Researcher: The target is a bacterial putative restriction endonuclease domain-containing protein.

Target sequence: MPEDRRYELIEGEFYLVPSPSVIHQRIAANLEAILRDYVREKDCGEVLFAPLDVVLSGQDVVQPDIMFISQERSGIVTDANIQGAPDLVVEVLSPSTAERDRTIKKKLYTRYGVRELWLVNAGVQTIELYSLTEGEEQPPRLFARSARKPLTSSLFEGLKVDLNEVF

Starting minibinder sequence: GRAERRRIRNAIYDTLPAISRVAKELVSPALTEKWHSVAFHGLMAARGGRYDSRFLRELRRALREARRDLRRDRAAQ

Here is the predicted structure of the unmutated complex.
Amino acid sequence: MPEDRRYELIEGEFYLVPSPSVIHQRIAANLEAILRDYVREKDCGEVLFAPLDVVLSGQDVVQPDIMFISQERSGIVTDANIQGAPDLVVEVLSPSTAERDRTIKKKLYTRYGVRELWLVNAGVQTIELYSLTEGEEQPPRLFARSARKPLTSSLFEGLKVDLNEVF
Amino acid sequence: GRAERRRIRNAIYDTLPAISRVAKELVSPALTEKWHSVAFHGLMAARGGRYDSRFLRELRRALREARRDLRRDRAAQ
Repeated sequence: MPEDRRYELIEGEFYLVPSPSVIHQRIAANLEAILRDYVREKDCGEVLFAPLDVVLSGQDVVQPDIMFISQERSGIVTDANIQGAPDLVVEVLSPSTAERDRTIKKKLYTRYGVRELWLVNAGVQTIELYSLTEGEEQPPRLFARSARKPLTSSLFEGLKVDLNEVF
Repeated sequence: GRAERRRIRNAIYDTLPAISRVAKELVSPALTEKWHSVAFHGLMAARGGRYDSRFLRELRRALREARRDLRRDRAAQ
């Protein structure tokens, strides 16, 4: 079995990206499909997913699990990678990366102009939605599967994400 | 072949973080920027599949140079 080490570059430092678990893959695929269907129907942009480099600067190269790029920002999409900030970044948390995603990466996405960050927690079946246009200190909107209320987002008018279809 | 390319890629992924660790220890802003830039371009080449044994040798040479820069930077403290 070949060992495919993947790294992200954050503020000049290399961080190992762990291989996703089966649960991580299922959740990411479910959420990507929901977002992709909406975005294609509304013709409002493009949904992409890892592995794919998002180059934010010469010291910051990340691979978000899922991203949405509006028609307005479509110029950042190149043949090789994404050269700029998506409108949405979704990260499905793992134990080894959760702290980094909540701290360093959230600050990074805020700095470079990502509009929303969704942190998906497989263990407790929640999504924390951060509106980054108000700054990184804003508390997230929290969506839990157990609450049986759909996730909504200002990026996606009319979208209602049933968390039973994600988890 | 495929096994040789995998070995080269793994060695690159050992070398790039080492360069980045040197850059983290530098005090000189110019040297820090230099070695971060080398690490960035190395990562982009590796991700694009644009590497061979010559590229790996050059990257290893860069690491040796970075370590010399660190020694000089520390001596200037």

Modeller: All structures and outcomes here are computed predictions, not measurements.

Researcher: What does L16→D do to the starting binder?

Modeller: It is expected to reduce affinity sharply. L16, on the binder's first helix, rests against the target's F14, and with aspartate there the binder has no reliable placement. A charged group is probably a poor substitute for a hydrocarbon beside that aromatic ring. The starting design remains our baseline.

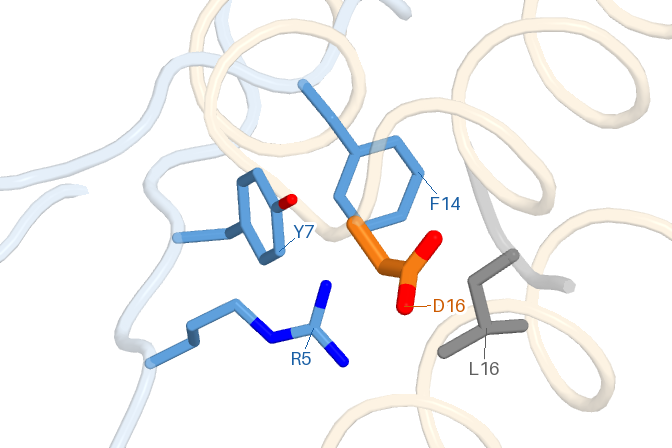
L16→D is laid onto the earlier pose near target R5, Y7 and F14, with the old side chain gray, the new one orange and target residues blue. In every panel, a dashed line is a polar contact in that particular model; a bond that most other predictions lack is treated as absent in the text.

Researcher: What about R9→K + A30→R?

Modeller: That pair is expected to enhance affinity. On the first helix, R9 forms a salt bridge with the target's D4, whereas K9 has no stable partner in this prediction. Position 30, on the second helix, makes no consistent target contact as either residue. The contacts don't explain the gain, and neither mutation can be credited alone. Both enter the baseline.

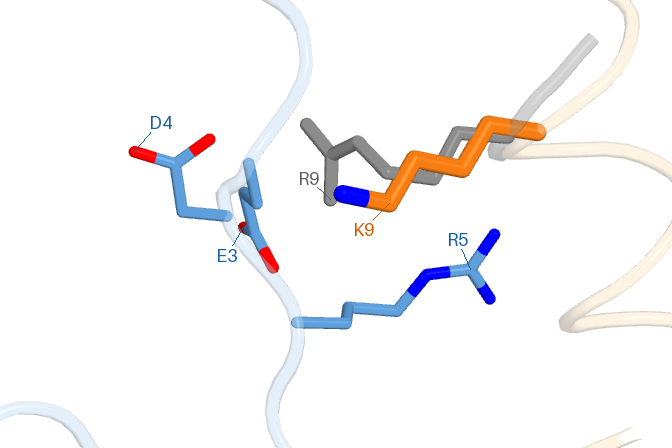
R9→K is shown with target E3, D4 and R5.

Researcher: How does A39→I fare?

Modeller: It is expected to reduce affinity. A39, on the second helix, touches the target's F14, and isoleucine reaches target L9 as well. The binder's H36 gains a hydrogen bond to target Q59 and its L43 meets target V61, but its F40 loses contact with L9. The branched side chain may crowd a patch that its neighbours already fill. Alanine stays.

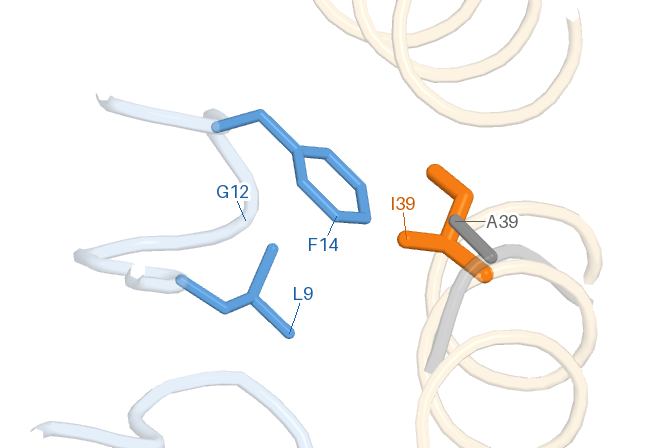
A39→I is shown with target L9, G12 and F14.

Researcher: And L16→K + R47→K?

Modeller: This variant is expected to reduce affinity greatly. In the baseline, L16 lies against target F14, while R47, on the second helix, hydrogen-bonds to the backbone of target Y7 and forms a salt bridge with target D53. With both lysines, no dependable bound arrangement emerges. Charge at position 16 is a plausible cause, given the aspartate result, but this pair cannot separate the two effects. Neither is kept.

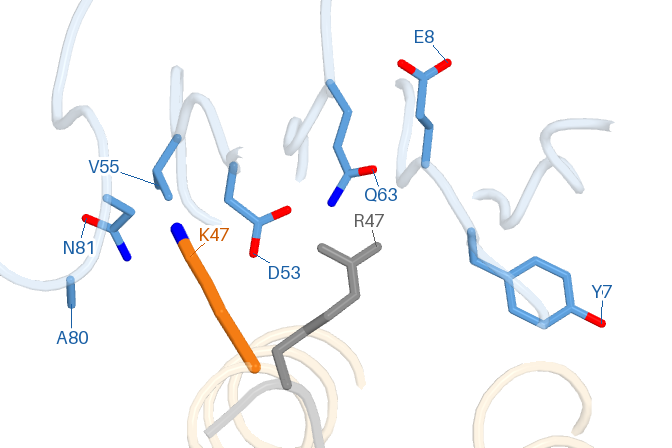
R47→K is laid onto the earlier pose among target residues including Y7, E8, D53 and Q63.

Researcher: What happens with P17→I?

Modeller: It is expected to enhance affinity, and it joins the baseline. Both residues sit against the target's Y7 and F14. Isoleucine may cover those rings better, and it supplies the backbone NH that proline lacks, which could steady the first helix. Elsewhere, binder R6 gains a salt bridge to target D4 and binder L43 reaches target V61. The binder also gives up the hydrogen bond from S20 to the target's G12 backbone and the contact from A39 to F14.

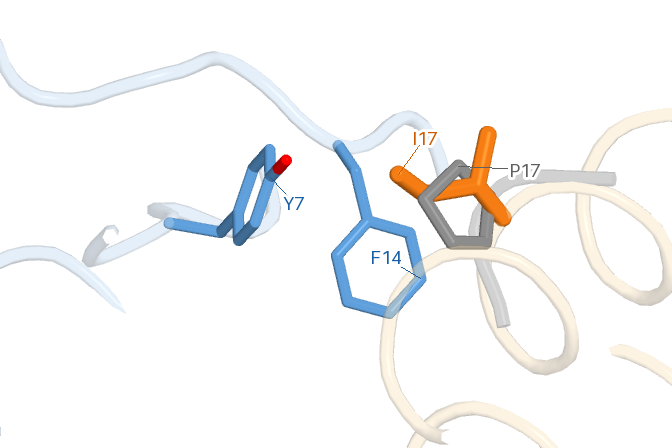
P17→I is shown with target Y7 and F14.

Researcher: What is the prediction for F40→N?

Modeller: A large reduction in affinity is expected. F40 extends from the second helix across the target's L9, V55, G58 and V61. With asparagine, the binder cannot be placed with confidence. A small polar amide presumably cannot replace a broad ring on this mostly nonpolar surface, so F40 stays.

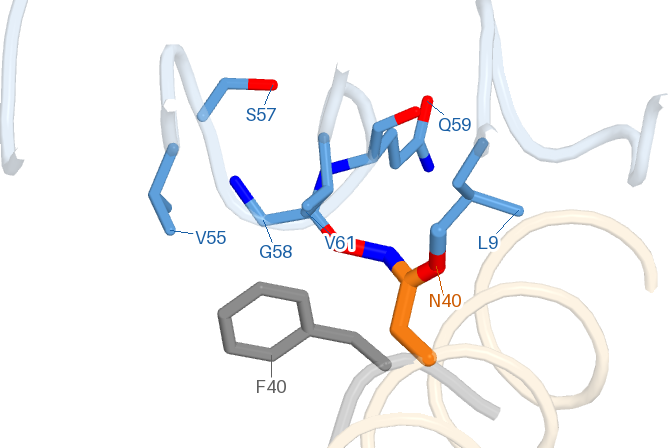
F40→N is shown with target residues including L9, V55, G58 and V61.

Researcher: What does R47→K do by itself?

Modeller: It is expected to reduce affinity. Lysine keeps the hydrogen bond to the target's Y7 backbone and the packing and salt bridge with D53, and it even avoids arginine's close approach to the target's positively charged R6. The binder's own R6 loses its salt bridge to target D4, while its S20 regains the bond to target G12. Arginine's broader charged group may fit better, but the contacts give no clear explanation. The baseline keeps R47.

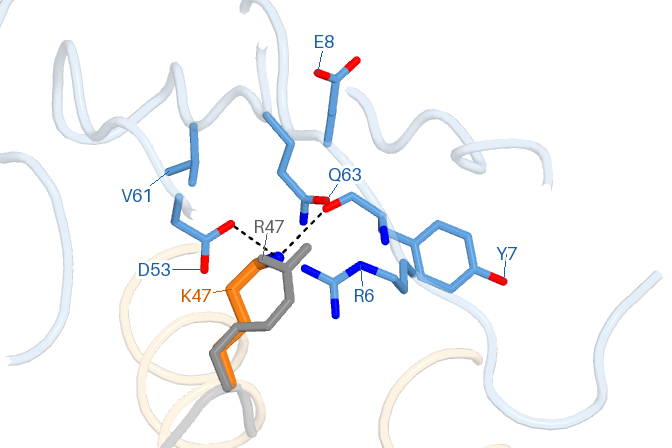
R47→K is shown with target residues including R6, Y7 and D53.

Researcher: How about Y13→F + I17→E?

Modeller: Together they are expected to reduce affinity substantially, so neither is adopted. On the first helix, phenylalanine preserves position 13's contact with target Y7. Glutamate at 17 still touches target F14 but loses Y7, and binder S20 recovers its bond to target G12. I suspect the cost comes from putting a carboxylate against aromatic rings, though the missing tyrosine hydroxyl could also matter.

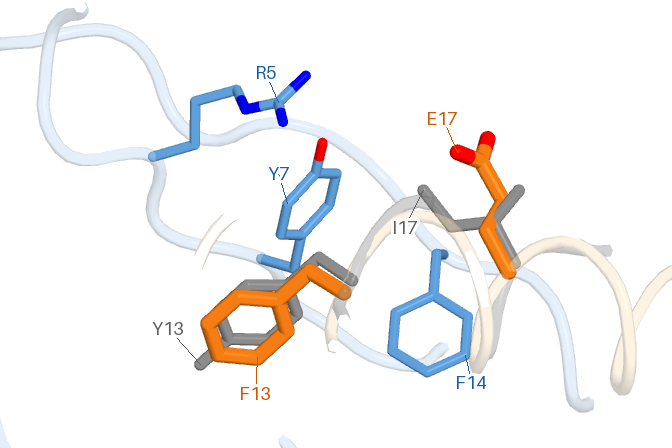
Y13→F + I17→E is shown with target R5, Y7 and F14.

Researcher: Where does L43→T leave the design?

Modeller: It is expected to reduce affinity markedly. From the second helix, L43 spans the target's L9, F14 and V61, whereas threonine only grazes F14. Binder F40 also loses target L9, and binder H36 loses target G12. New contacts from binder S20 to the G12 backbone and from binder M44 to target V55 don't compensate. Threonine seems too short and polar to fill this space, and leucine stays.

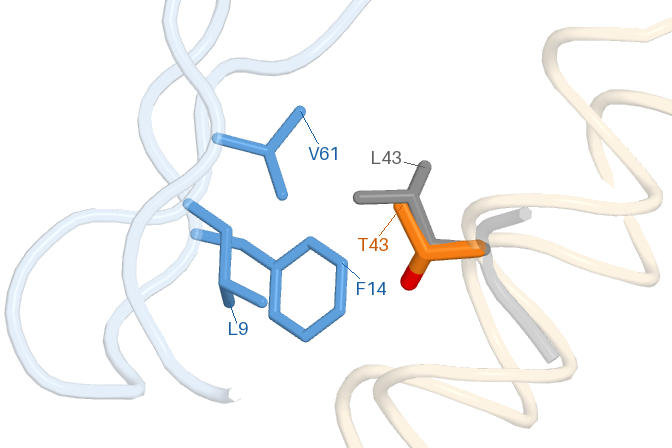
L43→T is shown with target L9, F14 and V61.

Researcher: And its neighbour, M44→K?

Modeller: That mutation is expected to reduce affinity severely. M44 leans on the target's V61, and the lysine variant has no convincing docked position. Both side chains are long and flexible, so the likely problem is bringing a charge up to a nonpolar valine. The baseline is unchanged.

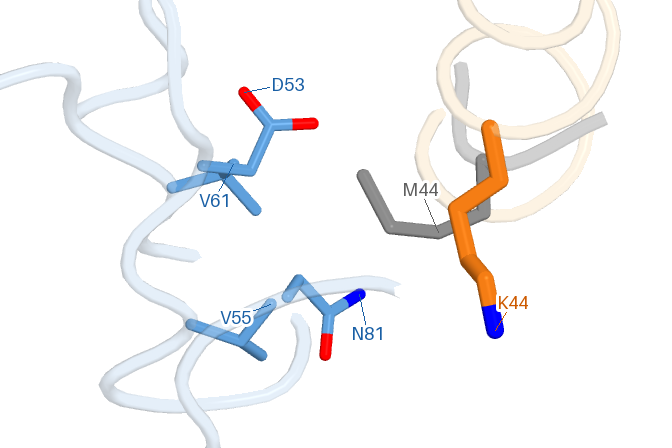
M44→K is shown with target D53, V55, V61 and N81.

Researcher: What comes of R6→I + L43→E?

Modeller: The pair is expected to reduce affinity greatly and is set aside. It removes the first-helix arginine that pairs with target D4 and puts an acid where leucine meets target L9, F14 and V61. The resulting complex is too uncertain to read contacts from. Damage at position 43 would agree with the threonine result, but the share due to R6→I is unknown.

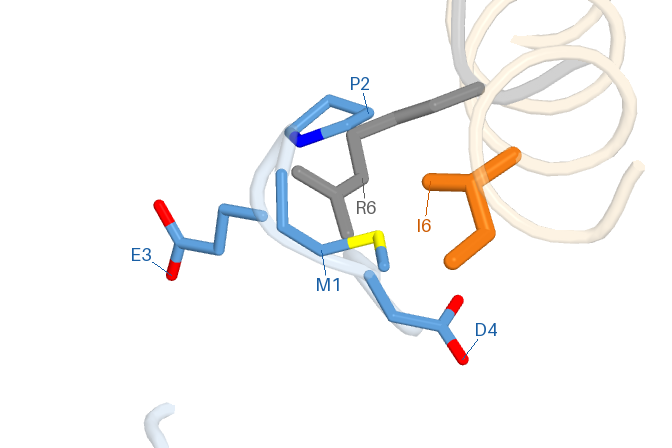
R6→I is shown with target M1, P2, E3 and D4.

Researcher: What about R6→A + F40→L?

Modeller: A steep reduction in affinity is expected. Alanine touches target P2 but cannot keep the salt bridge to D4. Leucine retains target L9, G58 and V61 but misses V55. Binder L43 also loses V61, while binder S20 and A39 regain their contacts with target G12 and F14, respectively. Position 40 may need the ring's reach as well as its nonpolar character, though the change at 6 confounds that reading. Neither mutation is carried forward.

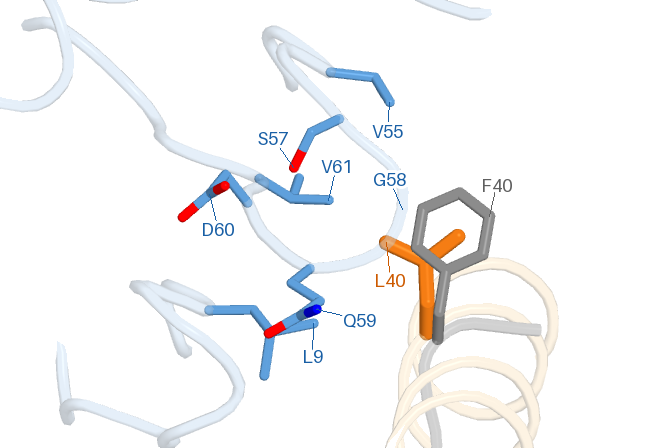
F40→L is shown with target residues including L9, V55, G58 and V61.

Researcher: What if position 9 reverts, with K9→R?

Modeller: Affinity is expected to stay about the same. In the current baseline, K9 does form a salt bridge with target D4. Arginine instead lies against D4 and hydrogen-bonds to the backbone of target R5, while binder R6 gains a salt bridge to target E3. Either positive residue seems acceptable beside this acidic loop. That hints that A30→R mattered in the earlier pair, although the surrounding design has since changed. K9 stays.

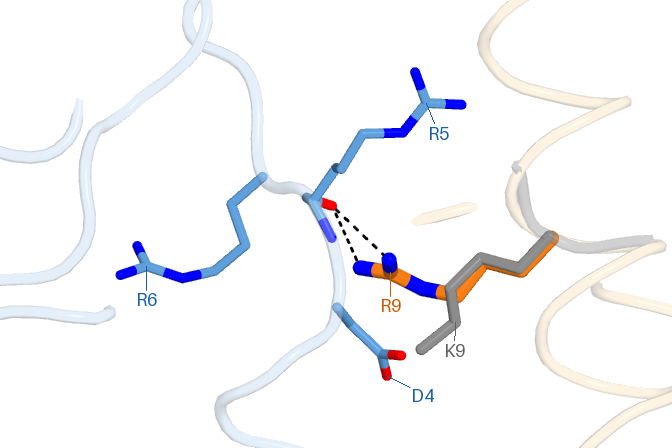
K9→R is shown with target D4, R5 and R6.

Researcher: How does L16→K behave alone?

Modeller: It is expected to reduce affinity sharply. Leucine's contact with target F14 gives way to a complex with no trustworthy arrangement, even with binder R47 intact. Since either charge gives this result, position 16 probably needs a nonpolar side chain against the ring. Leucine is retained.

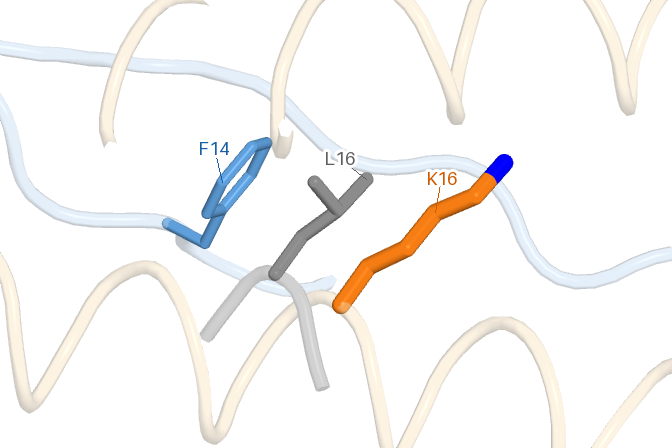
L16→K is shown with target F14.

Researcher: What does A46→I do?

Modeller: It is expected to enhance affinity and becomes part of the baseline. Neither residue at this second-helix position makes a lasting target contact. The new contacts appear on the first helix, where binder R2, R6 and R7 settle against target M1, D4 and P2, respectively. The larger side chain might adjust how the helices sit together, but that indirect route is only an inference.

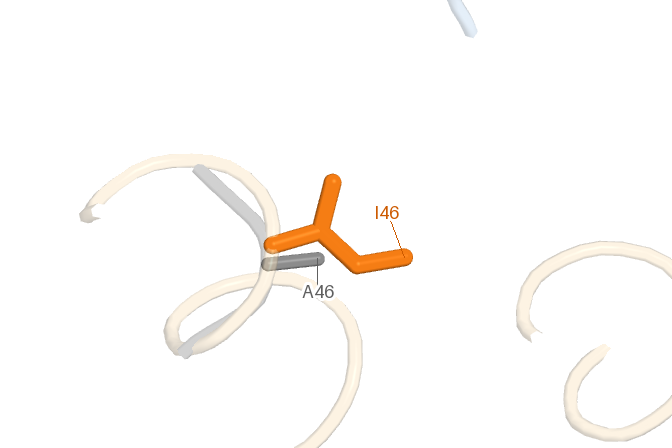
A46→I is shown with no target residue near enough to draw.

Researcher: And R6→H + N10→V?

Modeller: This variant is expected to reduce affinity, so the baseline stands. R6 lies along target P2, E3 and D4, with a hydrogen bond to the P2 backbone and a salt bridge to D4. Histidine engages only E3, through packing and a backbone hydrogen bond. N10 bonds to the E3 backbone and touches target R5, whereas valine holds neither. Binder R2 and R7 also lose their contacts. Together the mutations appear to loosen the hold on the target's N-terminal loop.

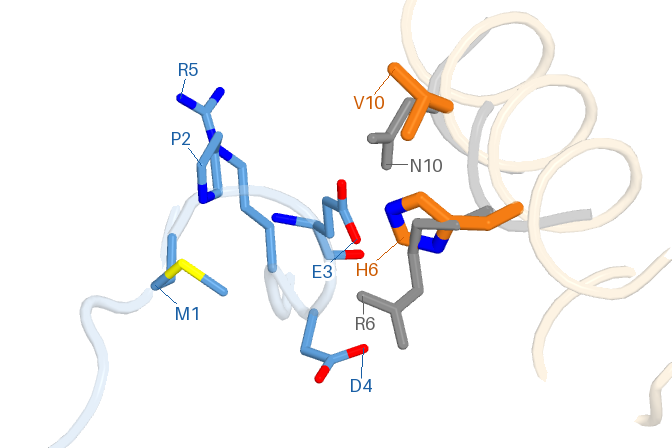
R6→H + N10→V is shown with target M1, P2, E3, D4 and R5.

Researcher: Which design comes out best overall?

Modeller: The one carrying R9→K + P17→I + A30→R + A46→I. That combination is expected to enhance affinity greatly over the start, and its interface is predicted with confidence.

Final sequence: GRAERRRIKNAIYDTLIAISRVAKELVSPRLTEKWHSVAFHGLMAIRGGRYDSRFLRELRRALREARRDLRRDRAAQ

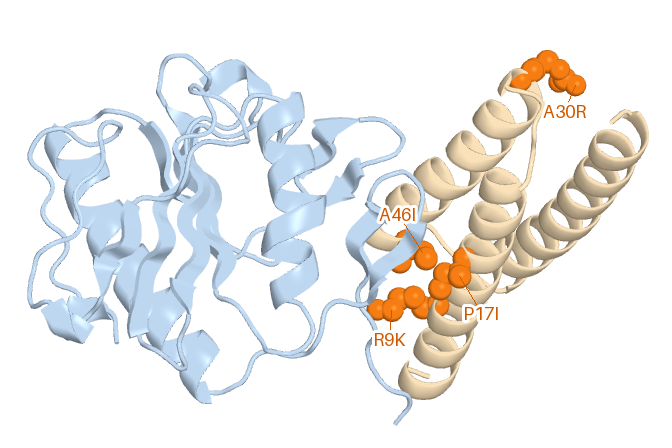
The whole final complex is shown with the target pale blue, the binder pale orange and side chains that differ from the start as orange spheres.

Researcher: So what does this target want from a binder?

Modeller: The predictions favor a nonpolar core over the target's strand residues Y7, L9, F14, V55 and V61. The binder's first helix supplies Y13, L16 and I17, with isoleucine preferred to proline at 17. Its second helix supplies a broad ring at F40 and substantial hydrophobic side chains at L43 and M44. Small alanine is favored over isoleucine at 39, while the reverse holds at 46, away from direct contact.

Around that core, the favored design uses polar partners. Binder R47, preferred to lysine, meets target D53 and the Y7 backbone. Binder R6, N10 and either lysine or arginine at 9 engage the target's N-terminal loop. Binder D14 and K24 pair with target R5 and E13, though no variant tests their importance.

The predictions argue against charge at binder position 16, lysine at 44, and small polar residues at 40 or 43. On the less certain evidence of paired mutations, they also discourage glutamate at 17 or 43, leucine at 40, and replacing R6 and N10.